Target: class II aldolase/adducin N-terminal domain-containing protein, from the Terrabacteria group.

Target sequence: MLGHLESHDLIETGLESNDSGIMLASTEIVVHREIYLQTSALAVIHCHPPHSVALTLVEKEAVIPVDNEGSYLLRKVPIFQTEKTAGSKDVARMAAEKLREYKIVLLRGHGVFSTGPVLEEAFEWCSVLEESAKLIYYVRMLQLAQVGIPALGGARSLEYRKHAEDFINW

Starting minibinder sequence: SDDLSVSMFTVNLNPDEEFPDVEVNLNGFQVSASVPTKKPDPDDDDDDDDKEEERRRRLRELLRRLLPLVREFRRRHF

The two are predicted to dock like this:
Amino acid sequence: MLGHLESHDLIETGLESNDSGIMLASTEIVVHREIYLQTSALAVIHCHPPHSVALTLVEKEAVIPVDNEGSYLLRKVPIFQTEKTAGSKDVARMAAEKLREYKIVLLRGHGVFSTGPVLEEAFEWCSVLEESAKLIYYVRMLQLAQVGIPALGGARSLEYRKHAEDFINW
Amino acid sequence: SDDLSVSMFTVNLNPDEEFPDVEVNLNGFQVSASVPTKKPDPDDDDDDDDKEEERRRRLRELLRRLLPLVREFRRRHF
């Protein structure tokens, strides 16, 4: 099912480029340029993974993977934020500062900036992060279900909660 | 309004001299990607138009590499 692009496909898919796309690229290029200037990155990806972005609204300082792959590959993913009046230069500076120590960072309520030596690796960190974020979401949902289900009485409900807590606290 | 399934696929290629970039929007999932240009060869006196065409060619190659990743990501997480 994976197609390859032909030149005909590129022409057809590019027909909707417009002023809005140009303005968006200009804003993001400021952030990308600063990352390249301040880090050793050779590729930069910016995107909006939905589960990762949602976690930035509830986590204080970082998303910390709970799965082995995310823990090994990313360790943690810091979340930064800017004041509402901050411009793209402030976003760029703060992102680049974090990316000196981390592969990928989150801007609270917005998205990720990811780096790597090649495009595919920078994108892979987005995928690894989003898989970890989904697992965190599922674990949190299971915790809520345990609290909301006292149907069999205290002892059985308590044992289920203890098991889930052991799973979460790796 | 109503309406919408958003059936949108747009691509923007920006052949910037230092940090050319590609932006893809696939049904609301927007991804931008950039790589720096190669460092200049000291013998490189190519015309600026030729250099821009080469940057655009490299951006199309980046798009070819990026688009399957974006499609699979959207399928998997959206």
């Amino acid at each position: 099912m994976l197609g390859h692009l032909e030149s005909h496909d590129l022409i057809e898919t590019g027909l909707e480029s417009n002023d809005s796309g140009i303005m968006l690229a200009s804003t993001e290029i400021v952030v990308h340029r600063e990352i390249y200037l301040q880090t050793s990155a050779l590729a930069v990806i910016h995107c909006h993974p939905p589960h990762s972005v949602a976690l930035t609204l509830v986590e204080k300082e970082a998303v910390i993977p709970v799965d082995n792959e995310g823990s090994y590959l990313l360790r943690k993913v810091p979340i930064f934020q800017t004041e509402k009046t901050a411009g793209s230069k402030d976003v760029a500076r703060m992102a680049a500062e974090k990316l000196r120590e981390y592969k990928i960072v989150l801007l609270r309520g917005h998205g990720v900036f990811s780096t790597g030596p090649v495009l595919e690796e920078a994108f892979e960190w987005c995928s690894v992060l989003e898989e970890s974020a989904k697992l965190i979401y599922y674990v949190r949902m299971l915790q809520l279900a345990q609290v909301g289900i006292p149907a069999l009485g205290g002892a059985r409900s308590l044992e289920y909660r203890k098991h889930a807590e052991d799973f979460i606290n790796w | 309004s109503d309406d919408l399934s958003v059936s949108m696929f747009t691509v923007n290629l920006n052949p910037d001299e230092e940090f050319p970039d590609v932006e893809v929007n696939l049904n609301g999932f927007q991804v931008s990607a950039s790589v720096p240009t190669k460092k200049p060869d000291p013998d490189d006196d190519d015309d600026d138009d030729d250099k821009e065409e080469e940057r655009r060619r490299r951006l199309r190659e980046l798009l070819r590499r990026l688009l399957p990743l974006v499609r699979e990501f959207r399928r998997r997480h959206f």

All structures and outcomes here are computed predictions, not measurements, and may not reflect real binding.

## Design 1: Q30P, F78L

The binder takes Q to P at position 30 and F to L at position 78, and predicted binding decreases relative to the start. In strand 3, Q30 only grazes the target, whereas P30 rests against target H48 and makes a backbone hydrogen bond to it. The terminal residue still touches target P50, but the pose shifts and binder R76 loses its packing against target E131. Neither mutation can be blamed alone, and the start remains the current lead.

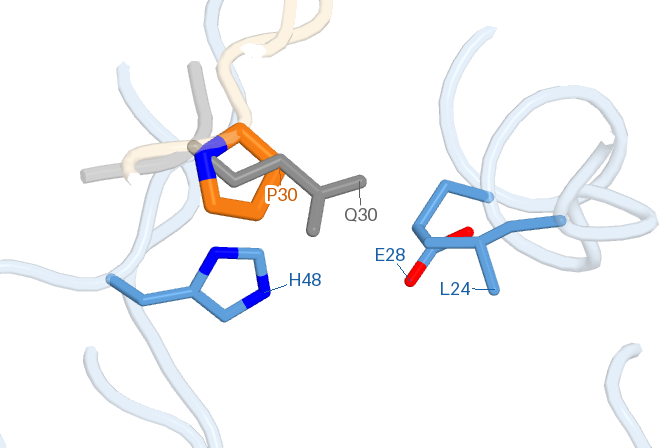
Q to P at position 30, with the old side chain gray, the new one orange and target L24, E28 and H48 blue. Dashes in these pictures mark polar contacts in a single prediction; the text counts only contacts that most of the models share.

## Design 2: P36K, H77F

Set against the current lead, the design with P to K at position 36 and H to F at position 77 is predicted to bind better. Loop residue K36 keeps proline's contacts with target Y36 and L42 and adds a backbone hydrogen bond with L42, plausibly through the amide hydrogen that proline lacks. In the helix, F77 stays against target E130 and E131 and trades K134 for S127. Either mutation may be responsible, and both carry forward.

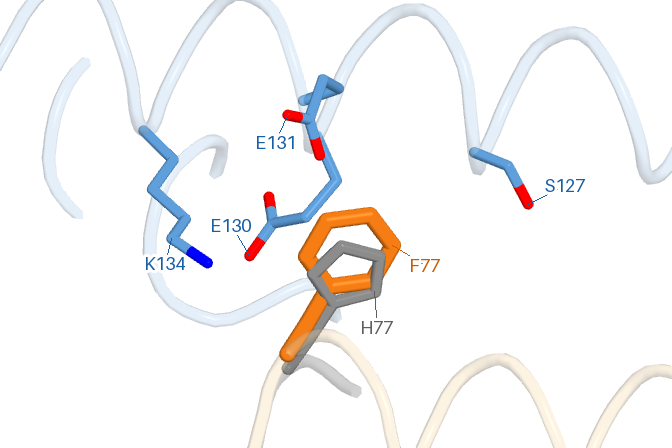
H to F at position 77, with target S127, E130, E131 and K134.

## Design 3: V35N

With V to N at position 35, the binder is expected to bind worse. This strand 3 residue keeps its backbone hydrogen bond to target Y36, though the pose shifts. A small polar amide may suit the nearby nonpolar target residues poorly, but the contacts do not establish a cause. Valine stays.

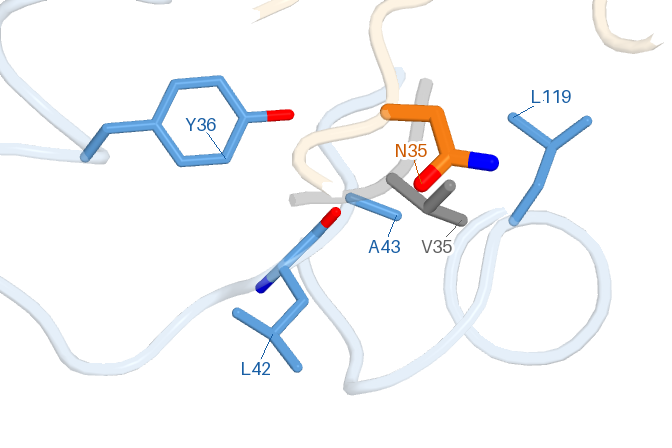
V to N at position 35, with target Y36, L42, A43 and L119.

## Design 4: N12S

For N to S at position 12, predicted binding shows no clear change. N12 in strand 1 only brushes target G21 and L24, and serine has no stable contact, so there seems little to lose. The mutation is not kept.

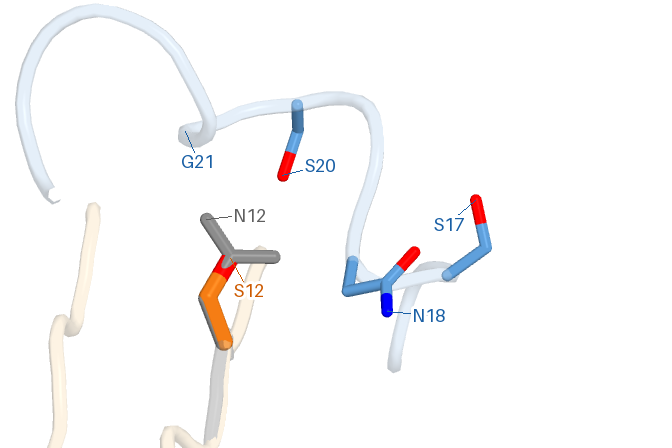
N to S at position 12, with target S17, N18, S20 and G21.

## Design 5: D16N, S32V

Combining D to N at position 16 with S to V at position 32 gives modelled binding inferior to the current lead's. Neutralizing loop residue 16 removes its salt bridge with target R33. In strand 3, V32 preserves backbone pairing with target H46 but lacks serine's hydroxyl and loses the hydrogen bond to target E28. Either polar loss could matter, and the pose also moves. Both mutations are dropped.

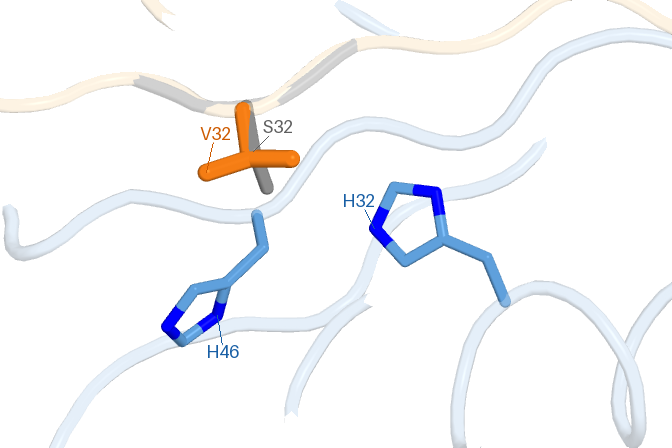
S to V at position 32, with target H32 and H46.

## Design 6: Q30P, V35L

With Q to P at position 30 and V to L at position 35, the binder ends up with weaker predicted binding. P30 again engages target H48, and L35 adds contacts with target A43 and L119, but the pose shifts and binder S32 loses its hydrogen bond to target E28. Proline often disrupts strands and features in both this design and design 1, making it a suspect, though not an isolated cause. Neither mutation is kept.

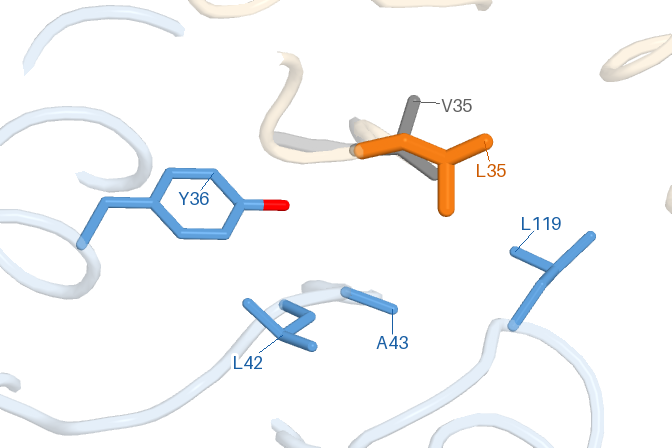
V to L at position 35, with target Y36, L42, A43 and L119.

## Design 7: D21M

For D to M at position 21, computed binding is essentially unchanged. Aspartate in strand 2 touches target I29, and the longer methionine also reaches E28 and H32. The broader contact brings no evident benefit, so D21 stays.

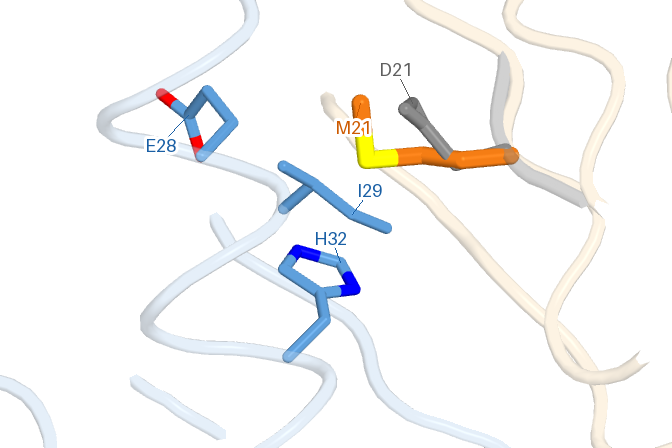
D to M at position 21, with target E28, I29 and H32.

## Design 8: V31K, L62I

Against the current lead, the design with V to K at position 31 and L to I at position 62 is predicted to be far inferior. Beforehand, binder V31 lies against target C47 and binder L62 against target L119. The variant has no reliable pose, so its contacts cannot be read. Burying lysine's charge or placing a beta-branched residue in the helix could each be costly. Both are discarded.

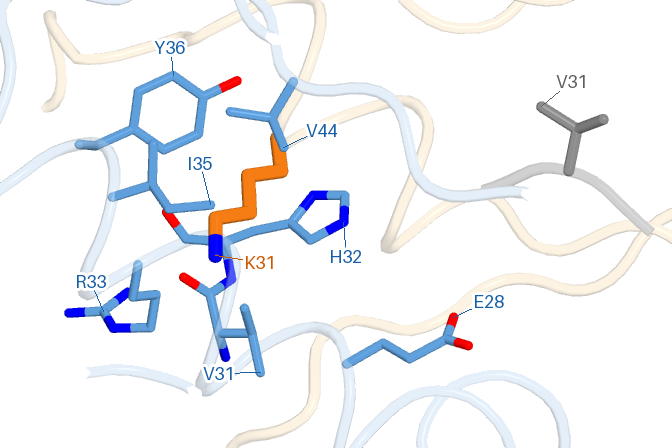
V to K at binder position 31, overlaid on the earlier pose, with target residues including E28, H32, Y36 and V44.

## Design 9: T10A

With T to A at position 10, the binder is expected to bind better. Neither residue holds a steady target contact, so the effect appears indirect. In the shifted pose, binder F9 and V11 meet target I29, and binder N12 gains a backbone hydrogen bond to target R33. This closer engagement of strand 1 may outweigh losses in strand 3, including the hydrogen bond from binder S32 to target E28. A10 joins K36 and F77 in the current lead.

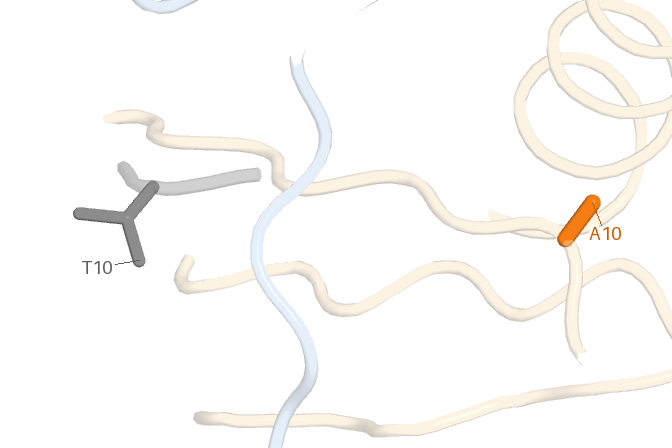
T to A at position 10, with no target residue near enough to draw.

## Design 10: L63A, F78H

For L to A at position 63 and F to H at position 78, predicted binding holds about level despite a pose shift. Helix position 63 has no stable target contact either way, and histidine's ring meets target P50 as phenylalanine's does. Neither is adopted.

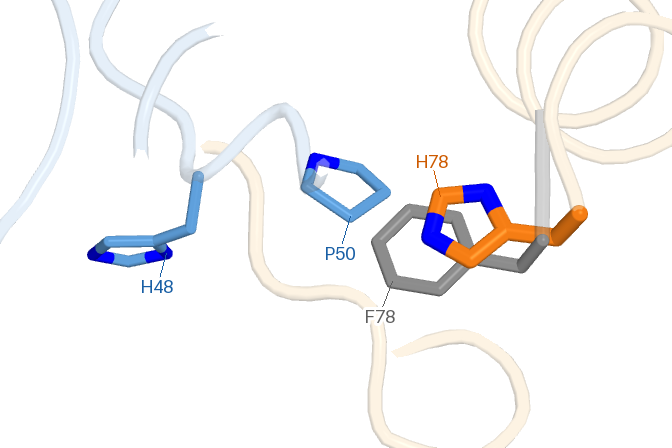
F to H at position 78, with target H48 and P50.

## Design 11: F9Q, F77R

The design with F to Q at position 9 and F to R at position 77 falls far below the current lead in modelled binding. Q9 exchanges packing against target I29 for a hydrogen bond to target S26. R77 leaves target S127, E130 and E131 and merely grazes P50, although its charge might seem suited to the glutamates. The pose moves, and binder V11, N12 and L13 lose contacts too. Losing either ring could be responsible, and both phenylalanines stay.

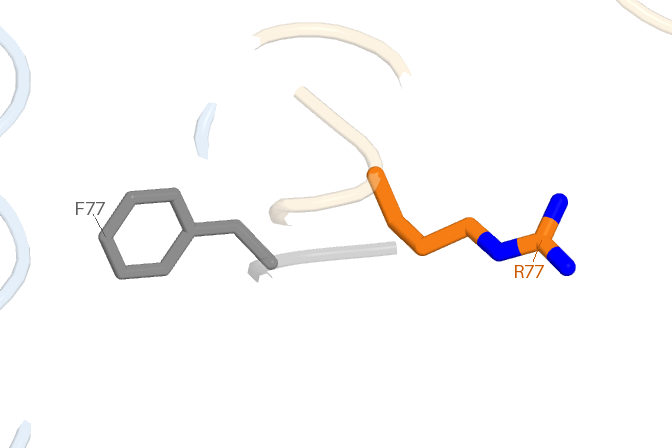
F to R at position 77, with no target residue near enough to draw.

## Design 12: V35Y, F77Y

With V to Y at position 35 and F to Y at position 77, the binder is predicted to bind about as well as before. In a shifted pose, Y35 keeps the backbone hydrogen bond to target Y36 and adds contact with A43. Y77 trades target S127 for K134 and hydrogen bonds to E131. The pair seems tolerated but is not carried forward.

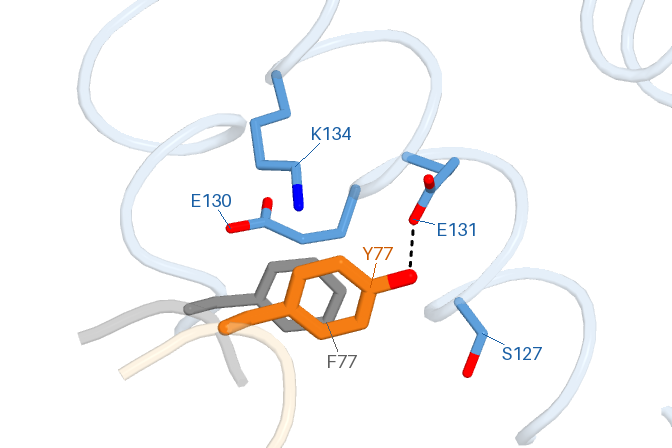
F to Y at position 77, with target S127, E130, E131 and K134.

## Design 13: S5E, L69S

For S to E at position 5 and L to S at position 69, predicted binding drops sharply. Position 5 loses a faint contact with target E16, which glutamate might repel. In the helix, L69 spans target E120 and F123, while S69 reaches only F123. The pose shifts, and strand 1 meets the target through V6 and M8 as F9, V11 and N12 lose contacts. Thinner hydrophobic packing is a plausible cause, but the mutations are not separated. Both are dropped.

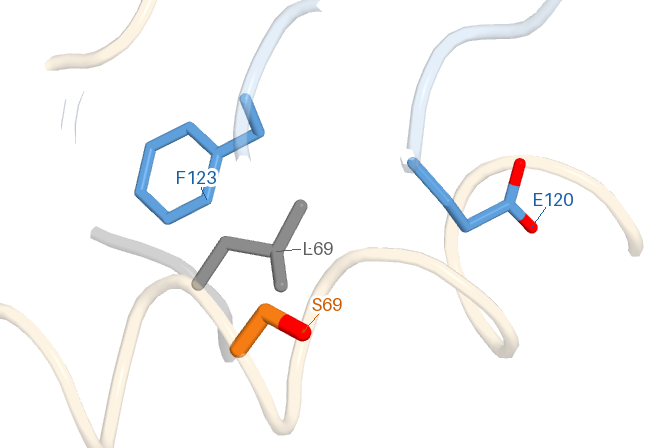
L to S at position 69, with target E120 and F123.

## Design 14: R60V

The design with R to V at position 60 is indistinguishable from the current lead in computed binding. The pose moves, but neither residue at this helix position makes a lasting target contact. R60 stays.

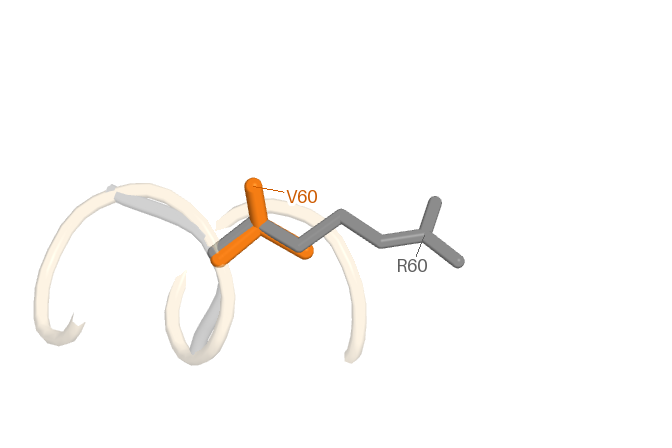
R to V at position 60, with no target residue near enough to draw.

## Design 15: K36R

With K to R at position 36, expected binding ends up about the same. Arginine retains lysine's contacts with target Y36 and L42 and, in a shifted pose, adds hydrogen bonds to the backbone of target Y36 and T39. These may do little more than replace bonds to water. K36 stays.

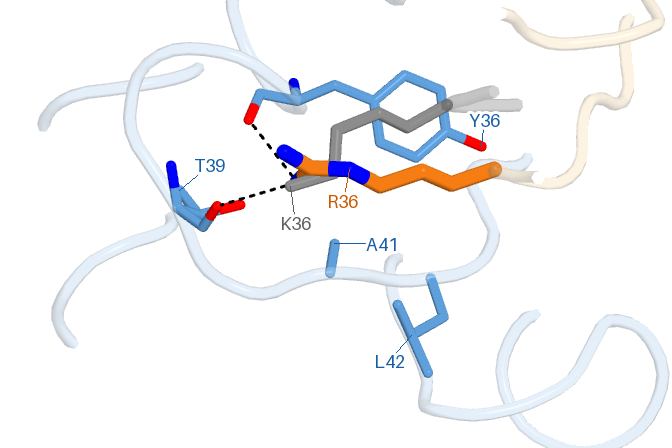
K to R at binder position 36, with target Y36, T39, A41 and L42.

## Final design

The best design is design 9, carrying T to A at position 10, P to K at position 36 and H to F at position 77. It is predicted to bind far better than the start, with a confidently modelled interface.

Final sequence: SDDLSVSMFAVNLNPDEEFPDVEVNLNGFQVSASVKTKKPDPDDDDDDDDKEEERRRRLRELLRRLLPLVREFRRRFF

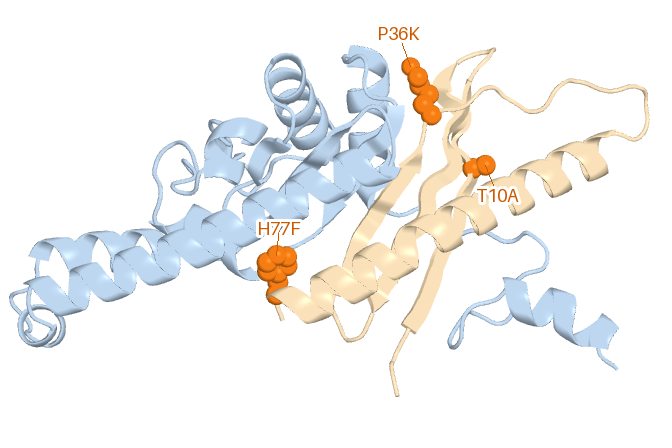
The final complex, with the target pale blue, the binder pale orange and the mutated side chains A10, K36 and F77 as orange spheres.

## What the predictions favor

The predictions favor a binder whose backbone pairs with target H46, V44 and L42, through positions 32, 34 and 36 respectively. Small hydroxyl side chains at 32 and 34 hydrogen bond to target H32, lysine or arginine serves at 36, and nonpolar F29 and V31 cover target C47. Hydrophobic binder residues F9, V11, L13 and F19 lie along the target helix from I29 to L37, with alanine preferred over threonine at binder position 10.

On the binder helix, nonpolar L62, L66, L69, V70 and F73 cover the patch around target L119 and F123, while binder R65 and R76 form salt bridges with target E120 and E131. Phenylalanine or tyrosine appears to suit position 77.

The predictions disfavor asparagine at 35. From paired mutations only, they also caution against proline at 30, lysine at 31, glutamine at 9, serine at 69, arginine at 77, and losing D16 or S32. Extra contacts alone, as at positions 21 and 36, do not ensure better predicted binding.